Mutating a nanobody against a C-type lysozyme inhibitor domain-containing protein

The target is a C-type lysozyme inhibitor domain-containing protein from Pseudomonadota, possibly a single domain of it: MNRITWIAAAGLLCAASAANAASADENRLIGAWQEGKTGAMMVYKADHRFELHPPCGPKQDDLRRVGLPFVPGTWELSDAGELIVTISAKKRSFVTEGKLQWTGGQMNWIGKDGRMLQRAGKYKGPLPPAC

The starting binder is a nanobody (VHH): QVQLVESGGGLVQAGGSLRLSCTASGRTSSLFEVAWFRQAPGKERDRVSAIDLIFERLWYHDSVKGRFTISRDNAKNTVYLQMNSLKPEDTAVYYCAAVDVIFFATGGVYEYWGQGTQVTVSS

Structure prediction before any mutation:
């Protein structure tokens, strides 16, 4: 009776496929987002790398002085919609977490205390934009 | 939530010194910059000094350069402002403020503020 072997193999293939596929929310998040109030850019890469790009001005000058094109980090998104961004600089890590909420084409990132961490729209132009 | 508490203010004669402390408590792991502000009666609130915890950079307003020193003690979650050669013009309420690392790019919008400590410099 080889039917049990087929069921187990199909189950493993389905699990492997699910483990390798990004969620619908992850696929929607992947890309570049521009904070509407400030023009800051957040980039979520498919390999879970994160980039924080300040708008042109003093904070961008600070990055240039230390030889960074942007502030690098990583991101994780749970099935429950918890977005966690980790920024590492020198010997420290800075962890920010909150609930991801979609409003039309807008991404809202809301902290555990209800504070709006970011409010951003999808950016579809060239990356990074020139100053 | 992050809470900031200032201490070390008081009355001092011109030429004297004070050290202000700003102690952070709560979810401090996301903080990247702490700044000191001051507000004199009838004036706007001004940024006096700042320390960047990501790049370990210090900033001073021109009016306090050479007289004020900002420093930190990470083990105590405390930022200090050493104020030397004080002048009557330094009289103000001094506030500490902090910003989360994710708001680094927003141009300095500070989300957390202490209640302030009075510094009075007499002639």
């Amino acid at each position: 009776m080889n039917r049990i072997t087929w069921i187990a193999a199909a189950g493993l293939l389905c699990a492997a496929s699910a483990a390798n596929a990004a969620s619908a929310d992850e696929n929607r998040l992947i890309g570049a987002w521009q904070e509407g109030k400030t023009g800051a850019m957040m980039v979520y890469k498919a390999d879970h790398r994160f980039e924080l790009h300040p708008p042109c001005g003093p904070k961008q000058d600070d990055l240039r002085r230390v030889g960074l094109p942007f502030v690098p980090g990583t991101w994780e998104l749970s099935d429950a919609g918890e977005l966690i961004v980790t920024i590492s600089a020198k010997k420290r890590s800075f962890v920010t977490e909150g609930k991801l909420q979609w409003t039309g084409g807008q991404m809202n990132w809301i902290g555990k205390d209800g504070r709006m961490l970011q409010r951003a729209g999808k950016y579809k132009g060239p990356l990074p934009p020139a100053c | 939530q992050v809470q900031l508490v200032e201490s070390g203010g008081g009355l001092v004669q011109a030429g004297g010194s004070l050290r202000l402390s700003c102690t952070a408590s709560g979810r401090t792991s996301s903080l990247f910059e702490v700044a000191w502000f001051r507000q004199a009666p009838g004036k706007e609130r001004d940024r006096v000094s700042a320390i960047d915890l990501i790049f370990e950079r210090l900033w001073y307003h021109d009016s306090v350069k050479g007289r004020f020193t900002i420093s930190r003690d990470n083990a105590k979650n405390t930022v200090y402002l050493q104020m030397n050669s004080l002048k009557p013009e330094d009289t103000a309420v001094y506030y500490c403020a902090a910003v989360d690392v994710i708001f680094f790019a927003t141009g300095g919008v500070y989300e957390y503020w202490g209640q302030g400590t009075q510094v009075t410099v007499s002639s």

The target site has a hydrophobic surface that includes Phe50, Leu52, Val71, Ile87, Phe94 and Trp109, a helix bearing Lys59, Asp62 and Arg65, and a largely polar stretch from Lys112 to Gln118. The nanobody initially engages it mainly through CDR2 and CDR3. Residues are numbered sequentially along each chain, without an antibody numbering scheme.

All structures and changes in binding are computed predictions, with no measurement to confirm them. Each design mutates the baseline, the best sequence so far, and is compared with it.

1. L31I, in CDR1, leaves predicted binding about the same. Leucine and isoleucine both only graze target Arg92 and Phe94. Binder Ser29 gains a backbone hydrogen bond with target Val95, to no evident benefit, and the starting sequence remains the baseline.

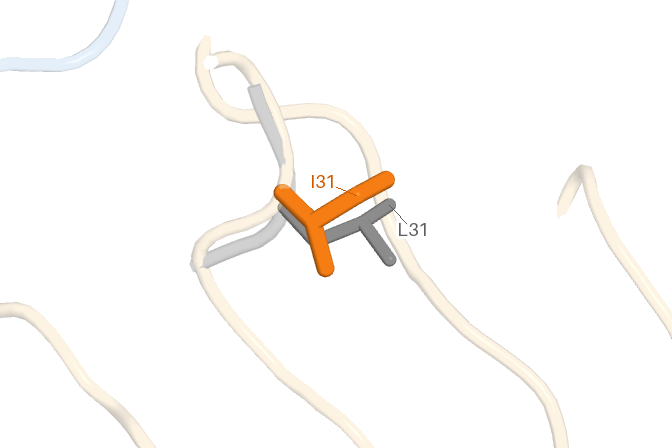
L31I, with the old side chain in gray and the new one in orange; target residues, blue in other close-ups, are too distant to be drawn. These views use one predicted model apiece and draw its polar contacts as dashes; the description keeps to bonds found in a majority of the models.

2. R57M, in CDR2, ranks level with the baseline and is not kept. The arginine forms a salt bridge with target Asp62 but also lies against the like-charged Arg65. Removing the charge may give up an attraction and a repulsion together, although the methionine cannot be placed reliably enough to tell.

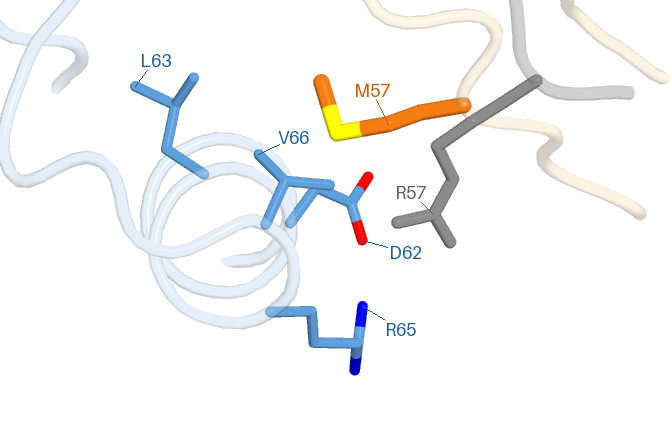
R57M with target Asp62, Leu63, Arg65 and Val66.

3. L53H/F104Y makes no appreciable difference to the ranking. In the baseline, CDR2 Leu53 rests on target Phe94, and CDR3 Phe104 lies against target Leu52, Lys59, Leu63 and Val71. Both replacements add polarity, but their modelled positions are uncertain and their effects cannot be separated. Neither is carried forward.

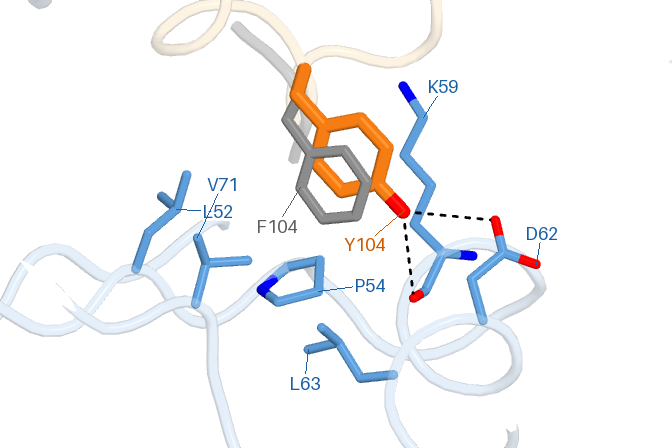
F104Y with target Leu52, Pro54, Lys59, Asp62, Leu63 and Val71.

4. With F32S, in CDR1, the nanobody is predicted to bind more tightly. The phenylalanine only brushes target Lys59 and Phe94, and serine retains a light touch on Phe94. Elsewhere, binder Asp52 gains a salt bridge with target Lys59, binder Arg27 meets target Lys112, and the Ser29 backbone bond of design 1 appears again. Binder Asp100 loses its salt bridge with target Arg115, and binder Ala105 leaves target Leu52. Removing a bulky, little-used ring may let the loops settle more favorably. This design becomes the baseline.

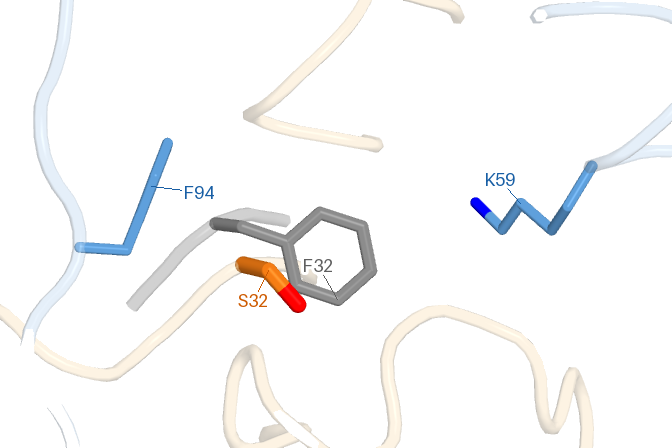
F32S with target Lys59 and Phe94.

5. R57K leaves the modelled interaction essentially unchanged. Here the binder's arginine touches target Asp62, whereas lysine forms a salt bridge with it. Both put a positive charge near target Arg65, which may limit the benefit, and the baseline stands.

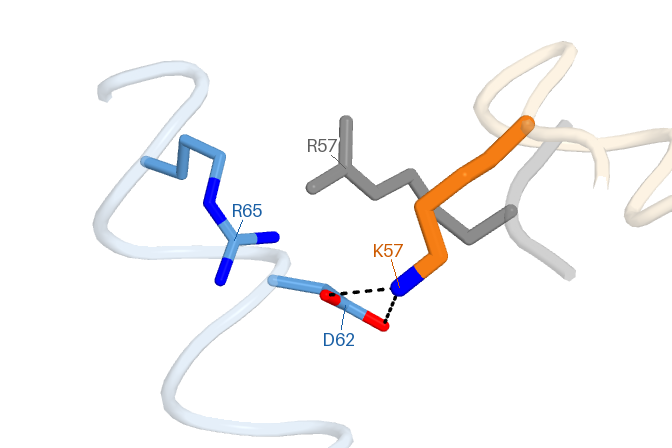
R57K with target Asp62 and Arg65.

6. L53F ranks neither higher nor lower. Either side chain lies against target Phe94, so an aromatic ring appears to offer little over leucine. Binder Gln1 and Ile54 pick up contacts with target Asp113 and Ala89, respectively, while binder Arg27 leaves target Lys112. Leucine stays.

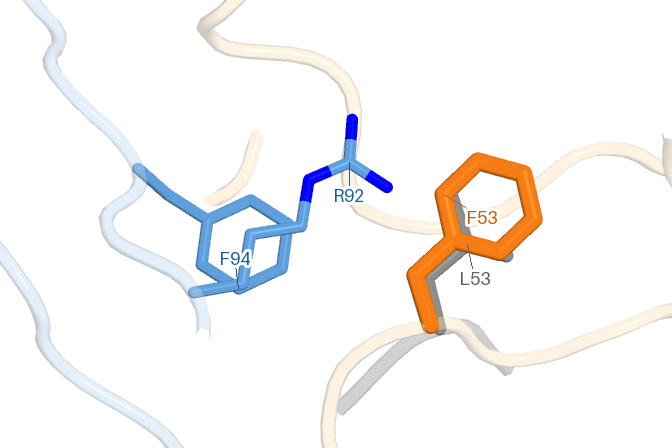
L53F with target Arg92 and Phe94.

7. Y112R, at the end of CDR3, is predicted to bind about as tightly as the baseline. Tyrosine skims target Arg115, while arginine forms a salt bridge with target Asp113 but brings like charge near Arg115. Binder Asp100 also loses its hydrogen bond to target Thr96, and binder Phe104 its contact with target Pro54. The gain and losses plausibly cancel, and the mutation is dropped.

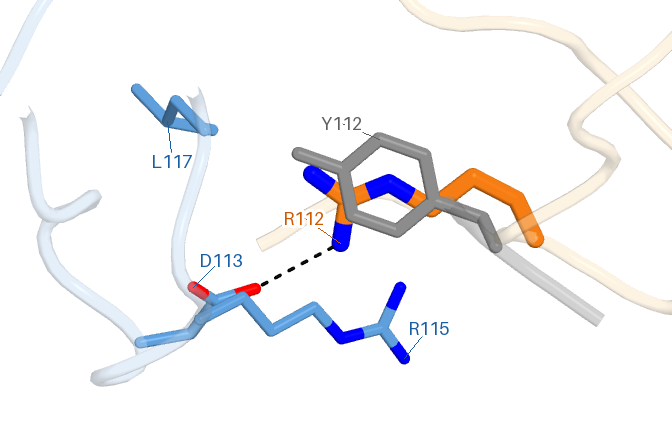
Y112R with target Asp113, Arg115 and Leu117.

8. F103N, in CDR3, is predicted to stabilize the complex greatly. Phenylalanine simply leans on target Leu117, whereas asparagine hydrogen-bonds to the backbone of Leu117 and to target Gln118. A small amide can donate and accept hydrogen bonds, which probably suits the polar groups of this strand better than a nonpolar ring does. Although binder Phe104 loses contact with target Pro54, F32S/F103N becomes the baseline.

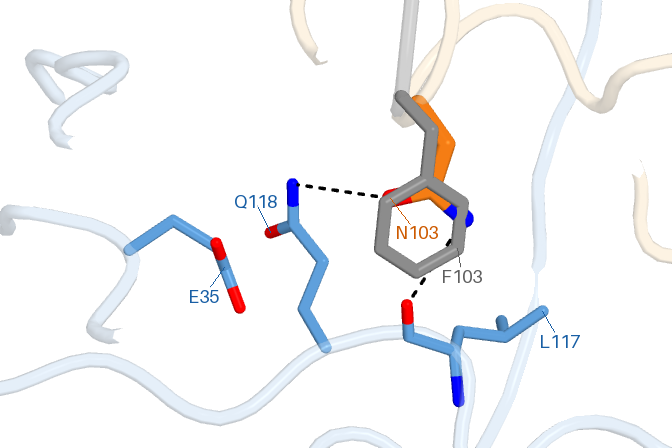
F103N with target Glu35, Leu117 and Gln118.

9. T106S, in CDR3, has no clear effect on predicted binding. Threonine sits against target Thr38, which serine, lacking the methyl group, hardly reaches. That contact seems to contribute little, and the baseline is unchanged.

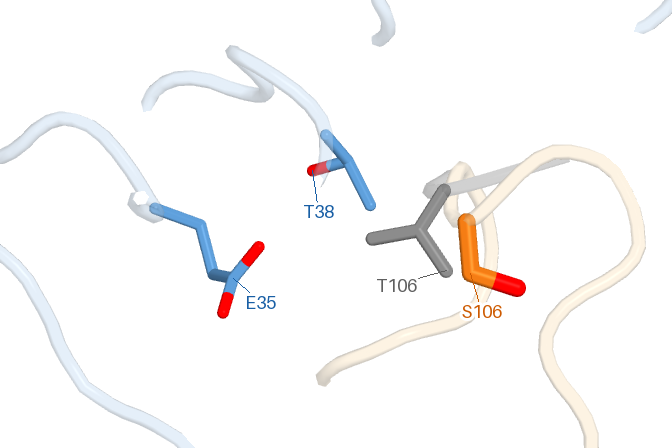
T106S with target Glu35 and Thr38.

10. With I54L/E111Q, the modelled interaction gets stronger. In CDR2, leucine keeps isoleucine's contact with target Phe94 and trades target Ala89 for Val71. In CDR3, glutamine keeps the hydrogen bond from its own backbone to target Arg115 and adds one to the backbone of target Leu117. Binder Ile102 shifts from target Thr96 to Met42, and binder Phe104 from target Val71 to Pro54, while binder Ser30 reaches Thr96 and binder Ala105 leaves Pro54. Better hydrophobic fit, the added hydrogen bond or both could be responsible, since neither mutation is tested alone. Both join the baseline.

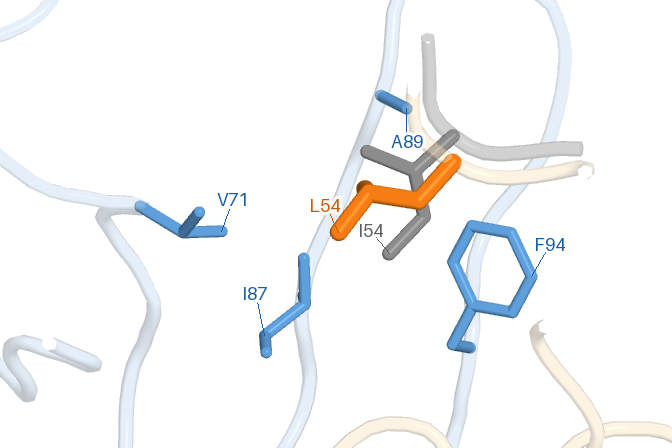
I54L with target Val71, Ile87, Ala89 and Phe94.

11. F104Y, now on its own, is predicted to bind more weakly. Phenylalanine nestles among target Ala40, Leu52, Pro54 and Lys59, but tyrosine retains only Lys59. Binder Ser30, Leu53 and Phe55 also lose contacts, though binder Ile102 regains target Thr96. The hydroxyl seems to fit this largely nonpolar pocket poorly, so phenylalanine stays. Design 3 shows no such penalty, but it has a different background, an accompanying mutation and an uncertain structure.

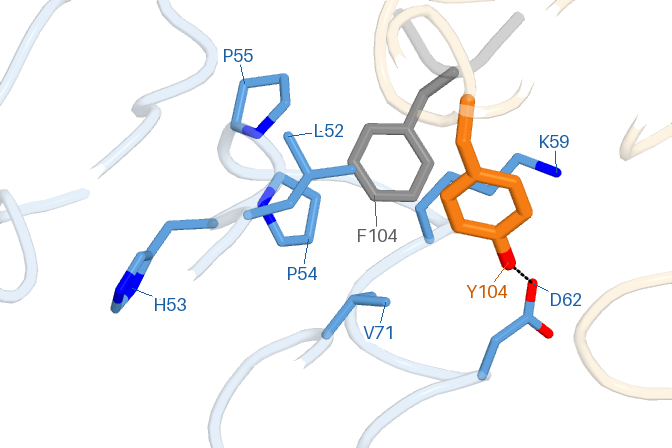
F104Y with target Leu52, His53, Pro54, Pro55, Lys59, Asp62 and Val71.

12. F104W ranks lower than the baseline and is discarded. Like tyrosine, tryptophan keeps target Lys59 but gives up Ala40, Leu52 and Pro54. Binder Asp52 loses its salt bridge with Lys59, and binder Asp100 its hydrogen bond to target Thr96. The two results suggest that the pocket, as now arranged, has little room for anything larger than phenylalanine.

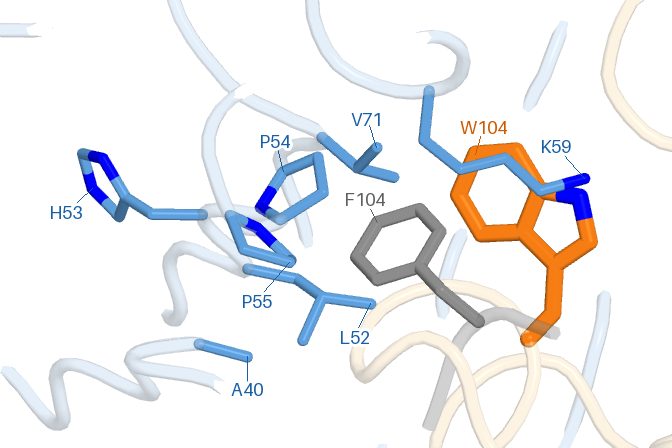
F104W with target Ala40, Leu52, Pro54, Lys59 and their neighbors.

13. L53F/F104Y is predicted to destabilize the complex. Binder position 53 still lies against target Arg92 and Phe94 but loses its backbone hydrogen bond to Arg92. Tyrosine again touches only target Lys59, whose salt bridges with binder Glu33 and Asp52 disappear. Designs 6 and 11 point to F104Y as the likelier cause, and neither mutation is kept.

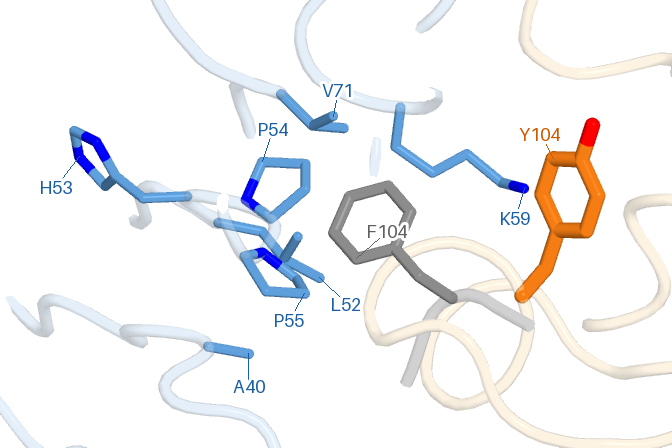
F104Y in the double mutant, with target Ala40, Leu52, Pro54, Lys59 and their neighbors.

14. R57K, on the current baseline, again ranks about the same. Lysine preserves the salt bridge with target Asp62 and avoids the like charge of target Arg65, but gives up arginine's packing against it. Binder Ile102 also leaves target Met42. The exchange appears even, and arginine stays.

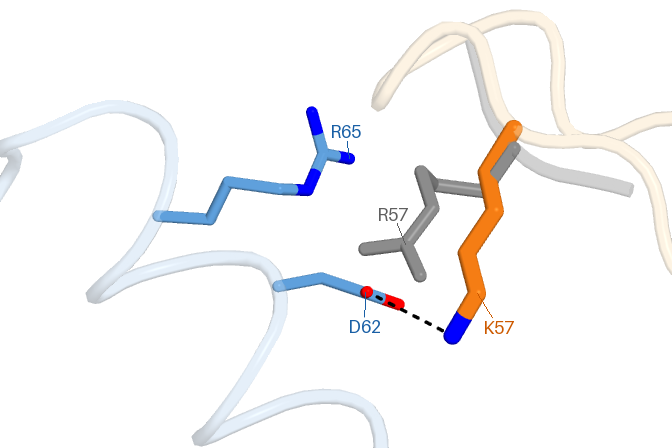
R57K beside target Asp62 and Arg65.

15. Repeating T106S leaves predicted binding where it is. Threonine now rests on target Pro55, while serine makes a backbone hydrogen bond to target Thr38 and also bonds to target Gln118. Binder Asn103 loses its own bond to Gln118, so one partner may simply replace another. The mutation is not adopted.

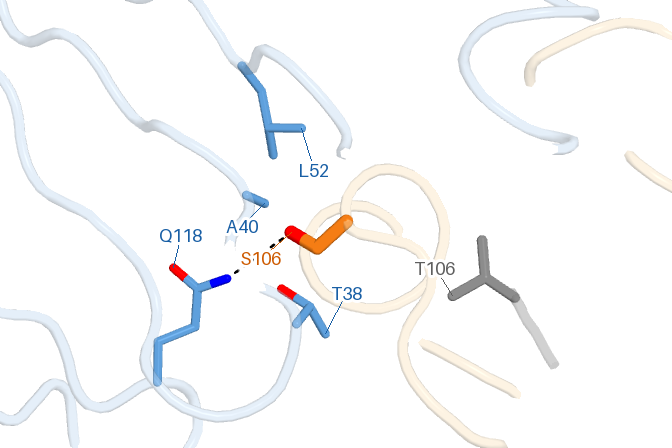
T106S, with the old binder laid onto the new pose, beside target Thr38, Ala40, Leu52 and Gln118.

The best overall is design 10, which carries F32S/I54L/F103N/E111Q and is predicted to bind far more tightly than the start, with a confidently modelled interface: QVQLVESGGGLVQAGGSLRLSCTASGRTSSLSEVAWFRQAPGKERDRVSAIDLLFERLWYHDSVKGRFTISRDNAKNTVYLQMNSLKPEDTAVYYCAAVDVINFATGGVYQYWGQGTQVTVSS

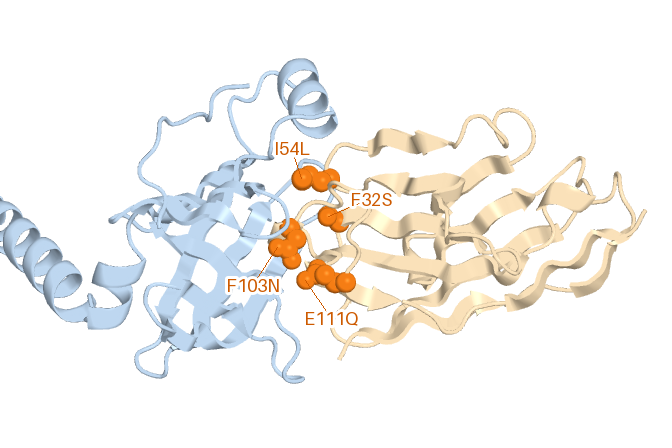
The final complex, with the target in pale blue, the binder in pale orange and the side chains that differ from the start as orange spheres.

The predictions favor a binder with a hydrophobic center. In CDR2, Leu53 and Leu54 cover target Phe94, and Phe55 lies along the target helix. In CDR3, Val101 meets target Ile87 and Phe94, while Ile102 meets target Met42, Phe50 and Trp109. At binder position 104, phenylalanine suits the final interface better than tyrosine or tryptophan.

Around that center, they favor a small residue at binder position 32 and a neutral amide at 103, where asparagine bonds to the target's Leu117–Gln118 strand. Binder Gln111 reaches the same strand, though its benefit is seen only together with Leu54. Acidic side chains at binder positions 33 and 52 pair with target Lys59.

The changes to avoid are extra bulk at binder position 104 and a return to phenylalanine at 32 or 103. The mutations tried at 31, 53, 57, 106 and 112 bring no predicted gain, even those that make a new salt bridge, which in each case sits beside a like charge on the target.